Client: Which surface of the target does this nanobody cover?

Consultant: A patch of helices, strands and loops on a DUF6876 domain-containing protein from Piscirickettsia salmonis, where aromatic side chains mix with charged ones. All structures and binding changes here are computed, not measured.

Client: This is the target: MYAKEINLKKTFTEFMNELKHFTGTEKYHKSFLNTYVTDGVNYLAENLDCFWLMDDIAIFARPYTRLGLIIVEYCDNKKVLTISDGNRILVKNKYKDSSFSIKPTSKIIIYFCDNVLLLPSEK

And this is the starting nanobody: QLQLVESGGGLVQAGGSLRLSCTASGSTRLMGWFRQGPGKEREFVAYIYSRGNYIYYADSVKGRFTISRDNAKNTLYLQMNSLKSEDTAVYYCAARYAGPSGYDEVWGKGTRVTVSS

Computed backbone of the complex, before any changes:
């Protein structure tokens, strides 16, 4: 049995403010399908238990890696993942199972560029 | 350490069918099939989530291949119908699971599928 100590000691607002401090990365963490995540994305995924979302992005965005910057939005209350190039929607996926939840829930925005998942603040 | 063992590969005539299996030594969150044809890069085939009942197929196999899993047996299946010579490849099982490093990745050694005319 695991317990996540970090979420017991801070509010969602404090957590989101911490994410804004990731303005670059020291390390590229290896992930699924030869994809890498920045320090900020790794921190996000560990604390919200949402590496499954990073896997989805890696799989869904793979055909579009040559378009440059890919913008990913996950809306947890609607259970919708949207992938775009800034001009058009490339992928829209609705999750049917409520077990795909991010706690605390909100909207997650991730950039995908050069096989790297990064936070908007890290661009 | 989680282990994946594939089986069910072999020689089959074009238009035929084949069923691949992949047994995991424990629980996984995501399992999938990838393949590598002669002289080609490894490409995605299909995957299935245990948590969300979500299934996704590559366009090249949609309608011909069916992925499924039996969670009681920790076993992933790929039913391949209407096989073509282009489906000739080594098929790899892959999984993501909750492991010692957090959310870990593991690959099987592969099973060879050859489709003859």
């Amino acid at each position: 049995m695991y317990a996540k100590e970090i979420n017991l000691k801070k509010t969602f607002t404090e957590f989101m403010n911490e994410l804004k401090h990731f303005t670059g990365t020291e390390k590229y963490h290896k992930s699924f399908l030869n994809t890498y995540v920045t320090d900020g994305v790794n921190y996000l995924a560990e604390n919200l238990d949402c590496f499954w979302l990073m896997d989805d992005i890696a799989i869904f965005a793979r055909p579009y890696t040559r378009l440059g910057l890919i913008i990913v939005e996950y809306c947890d209350n609607k259970k919708v993942l949207t992938i775009s190039d800034g001009n058009r929607i490339l992928v829209k996926n609705k999750y049917k199972d409520s077990s795909f939840s991010i706690k605390p829930t909100s909207k997650i925005i991730i950039y995908f560029c050069d096989n790297v998942l990064l936070l908007p603040s890290e661009k | 350490q989680l282990q994946l063992v594939e089986s069910g590969g072999g020689l089959v005539q074009a238009g035929g069918s084949l069923r691949l299996s992949c047994t995991a030594s424990g629980s996984t969150r995501l399992m999938g099939w990838f393949r590598q044809g002669p002289g080609k890069e490894r490409e995605f085939v299909a995957y299935i989530y245990s948590r969300g009942n979500y299934i996704y197929y590559a366009d090249s196999v949609k309608g011909r291949f069916t992925i499924s899993r039996d969670n009681a047996k920790n076993t992933l299946y790929l039913q391949m119908n209407s096989l073509k010579s282009e489906d000739t490849a080594v098929y790899y099982c892959a999984a993501r699971y909750a492991g010692p490093s957090g959310y870990d990745e593991v690959w099987g050694k592969g099973t060879r599928v050859t489709v003859s005319s």

Consultant: Numbering runs sequentially along each chain, without an antibody scheme. Each variant is made from, and compared with, the best design so far, the incumbent.

Client: The start has no reliable pose, so binder Arg96 has no assigned contacts. Tell me what R96F does to predicted affinity for the target.

Consultant: Lowers it, so the start remains the incumbent. This variant has no reliable pose either. Trading a positive charge for a ring may be the cost, but no contacts confirm that.

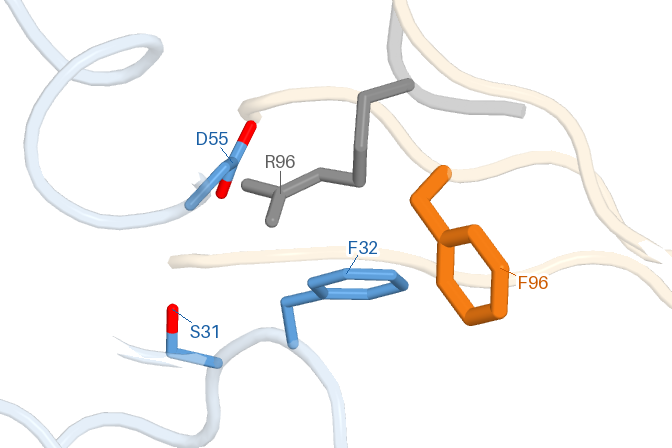
R96F near target Ser31, Phe32 and Asp55, with the old side chain gray, the new one orange and target residues blue. Each close-up shows one of several predicted models, with close polar atoms joined by dashes; the text follows the consensus of the predictions, so the two can differ.

Client: Binder Gly52 also has no known partner. Does G52D weaken the modelled interaction?

Consultant: No, the predicted interaction tightens, and this becomes the incumbent. A credible pose appears, with Asp52 hydrogen bonding to Ser99 in a target loop. That bond may help settle the binder, as may the loss of glycine's flexibility.

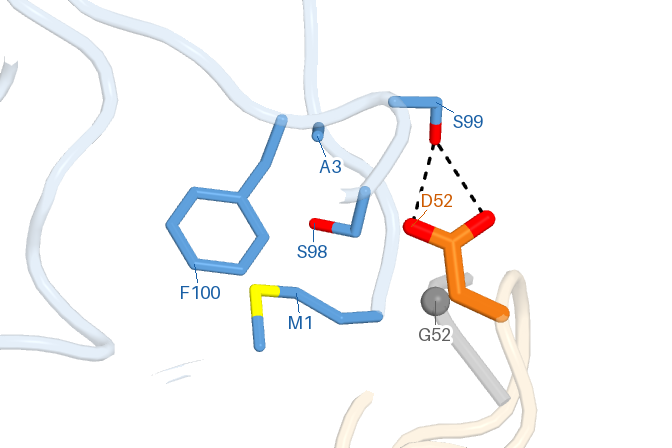
G52D near target Ser98, Ser99 and Phe100, with the old binder laid onto the new pose.

Client: Binder Tyr49 rests against target Trp52 and hydrogen bonds to its backbone, while binder Tyr54 lies on target Tyr95. Would Y49D/Y54W strengthen the predicted grip?

Consultant: No, it greatly weakens the modelled grip, and both tyrosines stay. The pose becomes uncertain. Aspartate may be too short and polar to cover the target's tryptophan, but the two edits' effects cannot be separated.

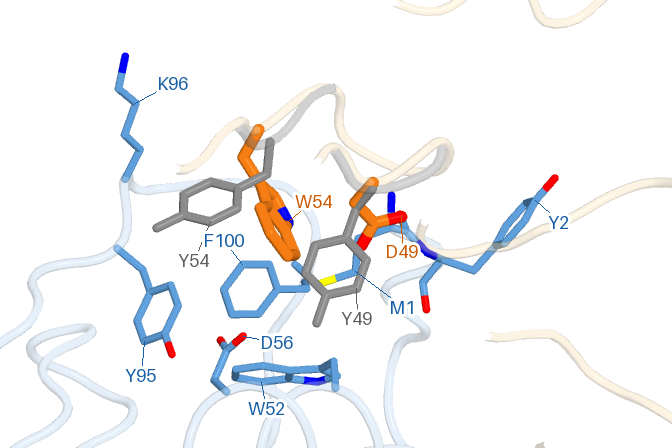
Y49D/Y54W laid onto the earlier design's pose, near target Trp52, Asp56 and Tyr95.

Client: Does Y54Q, removing the binder's ring from target Tyr95, reduce predicted affinity?

Consultant: No, computed affinity seems steady, and the incumbent stays. Gln54 only grazes target Tyr95, Lys96 and Ser99, which suggests that the ring's packing contributes little here.

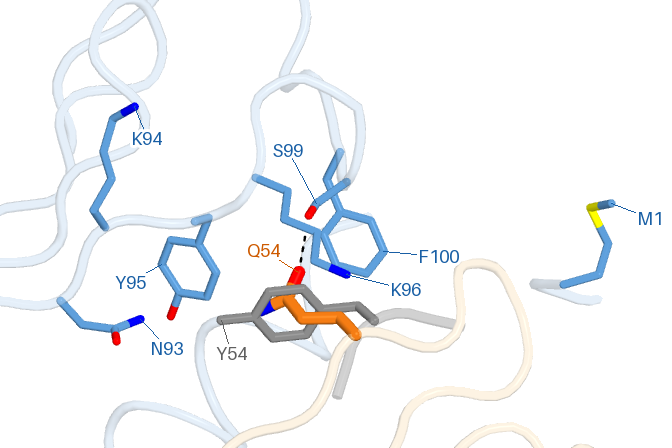
Y54Q beside target Tyr95, Lys96 and Ser99.

Client: In the incumbent, binder Arg96 hydrogen bonds to target Ser31, lies against Phe32 and forms a salt bridge with Asp55. Tell me what R96Y does to expected affinity.

Consultant: Lowers it sharply, so arginine stays. No dependable pose remains. Tyrosine can pack and donate a hydrogen bond, but it has no positive charge to pair with the aspartate, and that probably matters.

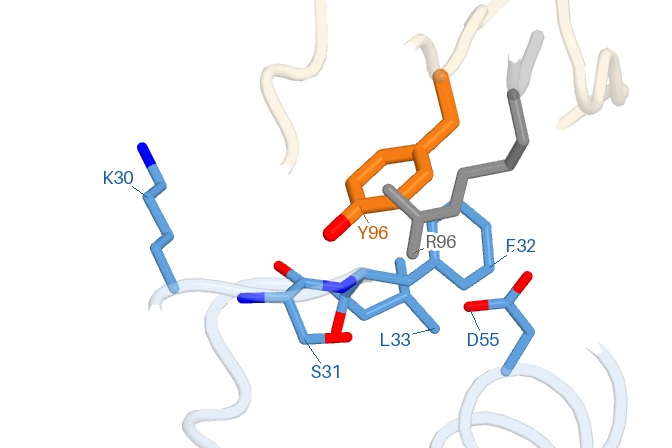
R96Y beside target Ser31, Phe32 and Asp55.

Client: Binder Arg51 touches target Tyr2, and binder Glu105 touches target Phe32. Does R51S/E105D weaken the computed interaction?

Consultant: Yes, it is predicted to weaken it severely, and neither edit is kept. The binder can no longer be placed with confidence. Both side chains get shorter and may fall short of their aromatic partners, though either could account for the loss.

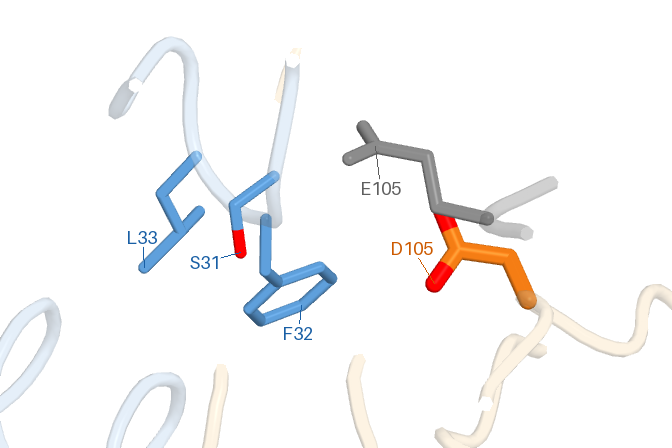
The E105D edit near target Ser31, Phe32 and Leu33.

Client: Binder Tyr49 both packs against target Trp52 and bonds to its backbone. Would Y49W strengthen the modelled grip?

Consultant: No, predicted binding stays roughly where it was, and Tyr49 remains. Trp49 loses the hydrogen bond but still lies against target Trp52. A large aromatic face seems sufficient, perhaps because the broader ring makes up for the missing bond.

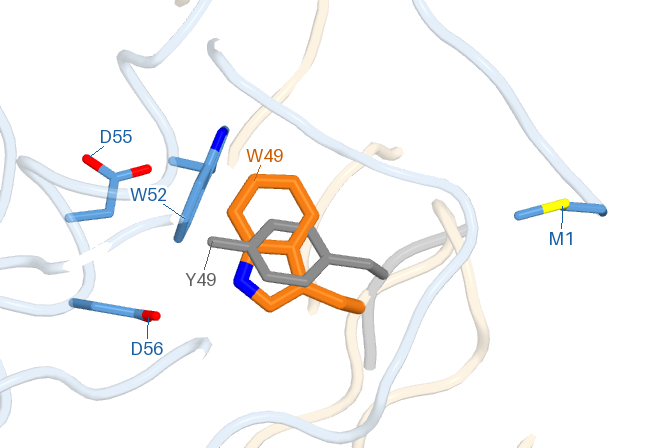
Y49W beside target Trp52, Asp55 and Asp56.

Client: Back to binder Tyr54, resting on target Tyr95. Does Y54N reduce computed affinity?

Consultant: No, predicted affinity seems steady, so the incumbent holds. Asn54 leans on target Lys96 instead, and binder Arg51 loses its contact with target Tyr2. Apparently a small neutral amide is acceptable here.

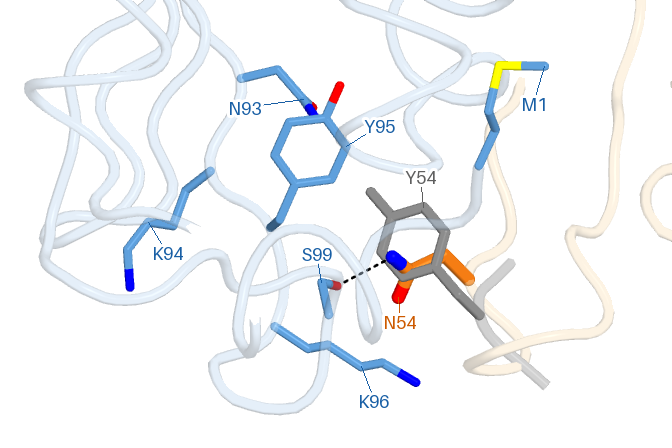
Y54N near target Asn93, Tyr95 and Lys96.

Client: Binder Tyr47 hydrogen bonds to target Asp56 and sits against Ile59, both in the helical part of the site. Tell me what Y47N does to predicted affinity.

Consultant: Lowers it, and the edit is dropped. Asn47 scarcely reaches either partner, and binder Arg51 again leaves target Tyr2. Asparagine can form hydrogen bonds, but it probably lacks the length and nonpolar surface to do both of tyrosine's jobs.

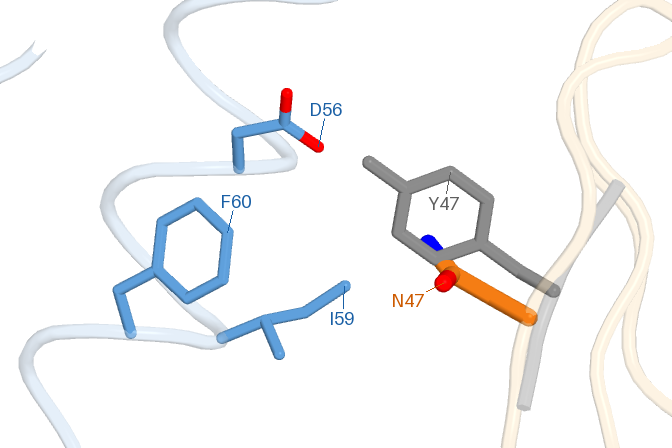
Y47N beside target Asp56, Ile59 and Phe60.

Client: Binder Arg29 lies against target Tyr2 and forms a salt bridge with target Asp49. Does R29I weaken the modelled interaction?

Consultant: No, the predicted interaction tightens, and R29I joins G52D in the incumbent. Yet Ile29 has no lasting contact with the target. Binder Arg51 also loses target Tyr2, and binder Tyr103 loses a hydrogen bond to target Asp55. These contact changes do not explain the gain.

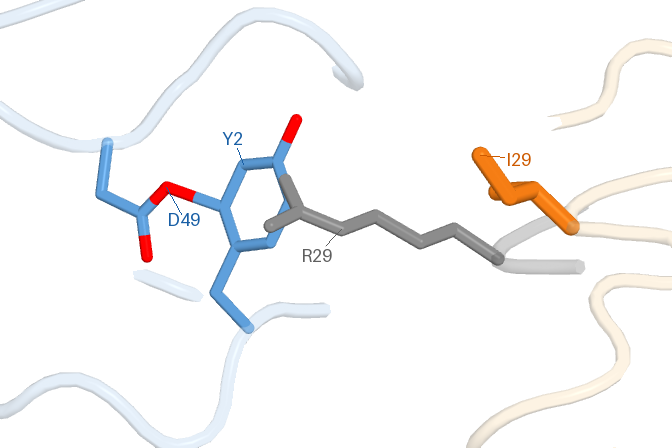
R29I near target Tyr2 and Asp49.

Client: Binder Tyr54 now hydrogen bonds to target Asn93 besides touching Tyr95, and binder Tyr103 rests on target Tyr2 and Phe51. Would Y54N/Y103Q strengthen the predicted grip?

Consultant: No, the computed grip is far weaker, and the incumbent stays. Asn54 only brushes target Asn93, Tyr95 and Lys96. Gln103 keeps target Tyr2 but loses Phe51, and binder Tyr49 stops packing against target Trp52. Since Y54N alone is tolerated in the previous incumbent, suspicion falls on Y103Q, although the changed background leaves that unproven.

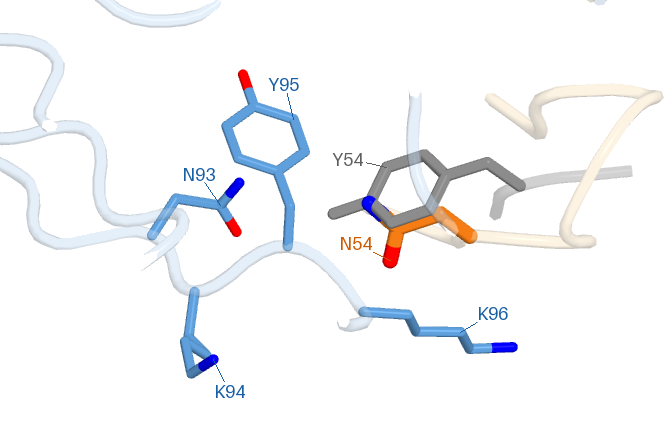
The Y54N edit beside target Asn93, Lys94, Tyr95 and Lys96.

Client: Binder Arg96 lies against target Phe32 and Asp55, with a salt bridge to the latter. Does R96W reduce expected affinity?

Consultant: Yes, predicted affinity seems to fall steeply, so arginine stays. There is no trustworthy pose. All three aromatic replacements fare worse, suggesting that a ring cannot stand in for a flexible, positively charged side chain here.

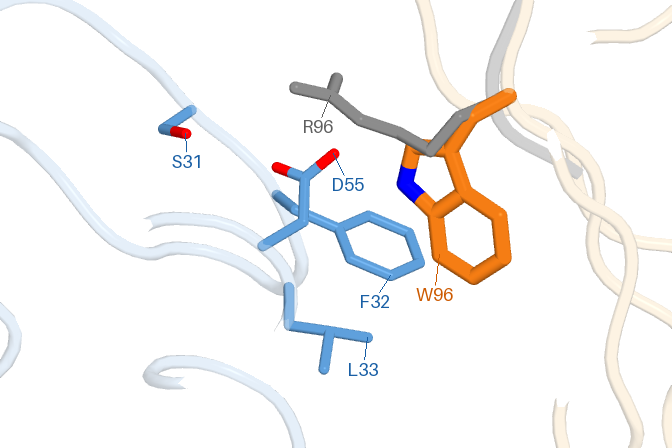
R96W laid onto the earlier design's pose, near target Phe32 and Asp55.

Client: Neither binder Ala98 nor Ser101 touches the target consistently. Tell me what A98L/S101R does to modelled affinity.

Consultant: Raises it, and both edits enter the incumbent. Leu98 and Arg101 make no persistent target contact either, so the contacts offer no explanation. An effect on the shape of their binder loop is conceivable, but neither edit can take the credit alone.

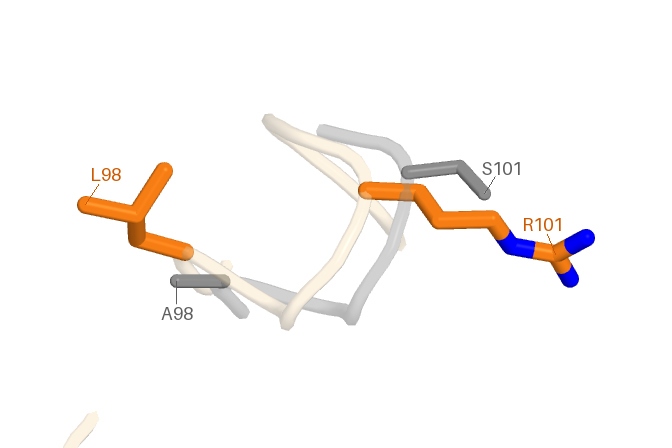
A98L/S101R, with no target residue close enough to be drawn.

Client: Binder Leu30 touches target Phe32, while binder Tyr47 engages target Asp56 and Ile59. Does L30E/Y47M weaken the predicted interaction?

Consultant: Yes, the modelled interaction weakens greatly, and the pair is discarded. The pose is no longer well defined. Glutamate would put a charge against a nonpolar ring, and methionine lacks the hydroxyl that bonds to the aspartate. Either or both could be responsible.

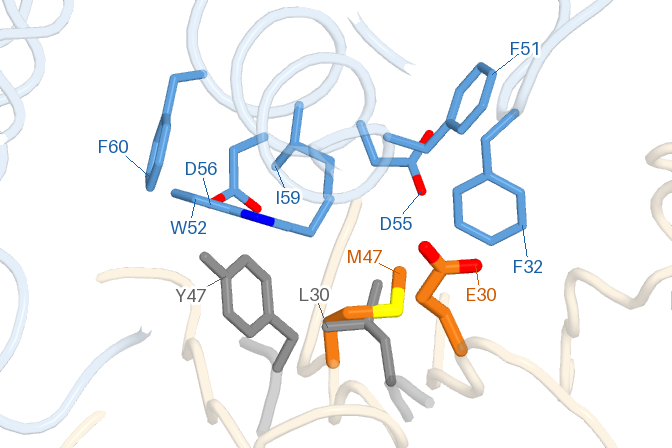
L30E/Y47M near target Phe32, Asp56 and Ile59.

Client: Binder Tyr49 now packs against target Trp52 and Phe100, and hydrogen bonds to target Asp56 and the Trp52 backbone. Would Y49V strengthen the computed grip?

Consultant: No, it weakens the predicted grip drastically, so tyrosine stays. No convincing pose emerges. Valine is hydrophobic but short and branched. Given that tryptophan is tolerated, this position probably needs the reach and flat face of a ring.

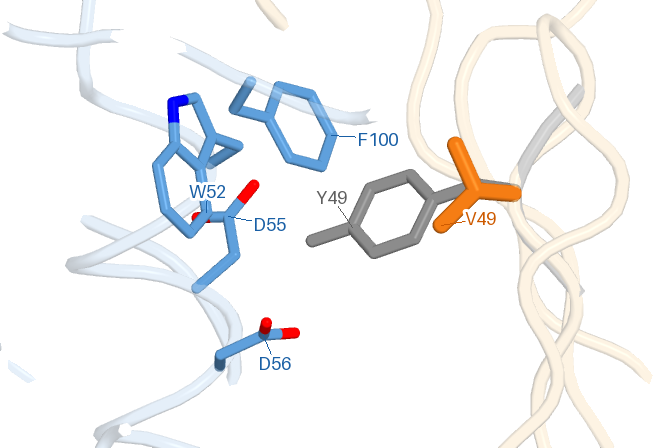
Y49V laid onto the earlier design's pose, near target Trp52, Asp56 and Phe100.

Client: Binder Tyr54 contacts target Asn93 and Tyr95, and binder Arg96 contacts target Ser31, Phe32 and Asp55. Does Y54D/R96Y reduce predicted affinity?

Consultant: Yes, computed affinity seems to drop a long way, and the incumbent stands. The binder's placement is again uncertain. R96Y alone is very costly in an earlier incumbent, so losing the salt bridge could be enough to explain this. The share of Y54D is unknown.

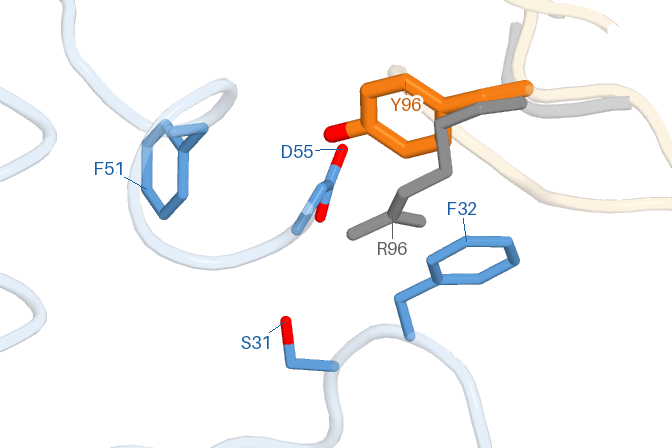
The R96Y edit laid onto the earlier design's pose, near target Ser31, Phe32, Phe51 and Asp55.

Client: Which design ranks best overall?

Consultant: The one carrying R29I/G52D/A98L/S101R. It is predicted to bind far better than the start, with moderate confidence in its modelled interface. Its sequence is: QLQLVESGGGLVQAGGSLRLSCTASGSTILMGWFRQGPGKEREFVAYIYSRDNYIYYADSVKGRFTISRDNAKNTLYLQMNSLKSEDTAVYYCAARYLGPRGYDEVWGKGTRVTVSS

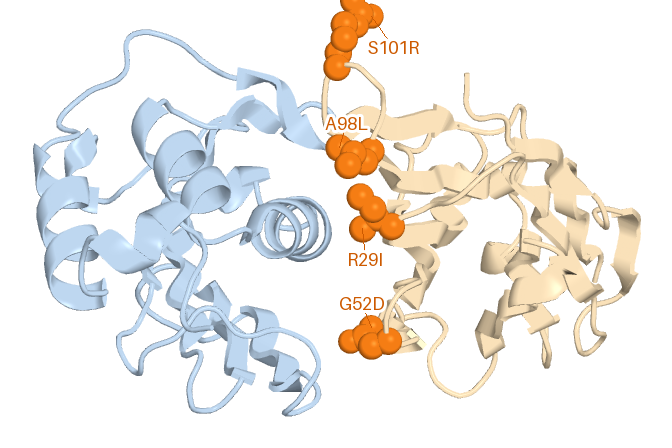
The whole final complex, with the target pale blue, the binder pale orange and side chains that differ from the start as orange spheres.

Client: So what does this target want from a binder?

Consultant: The predictions favor aromatic packing combined with polar partners for the target's helical aspartates. That means arginine at binder position 96, pairing with target Asp55 while touching Ser31 and Phe32. It also means tyrosine or tryptophan at binder 49 against target Trp52, and tyrosine at binder 47 reaching target Asp56 and Ile59.

Around that core, binder Leu30 and Glu105 cover target Phe32, binder Tyr103 meets target Phe51, and binder Arg51 meets target Phe100. These look worth keeping, though the evidence comes only from paired edits. Binder Phe34, Phe44, Tyr56 and Trp107 add aromatic contacts whose importance is untested.

The predictions also favor binder Asp52, although its bond to target Ser99 is not among the final contacts, along with Ile29 and the Leu98 and Arg101 pair, which have no steady partners. Binder position 54 looks more forgiving, accepting glutamine or asparagine as single edits. The changes to avoid, by these predictions, are rings at binder 96 and short side chains at 47 or 49.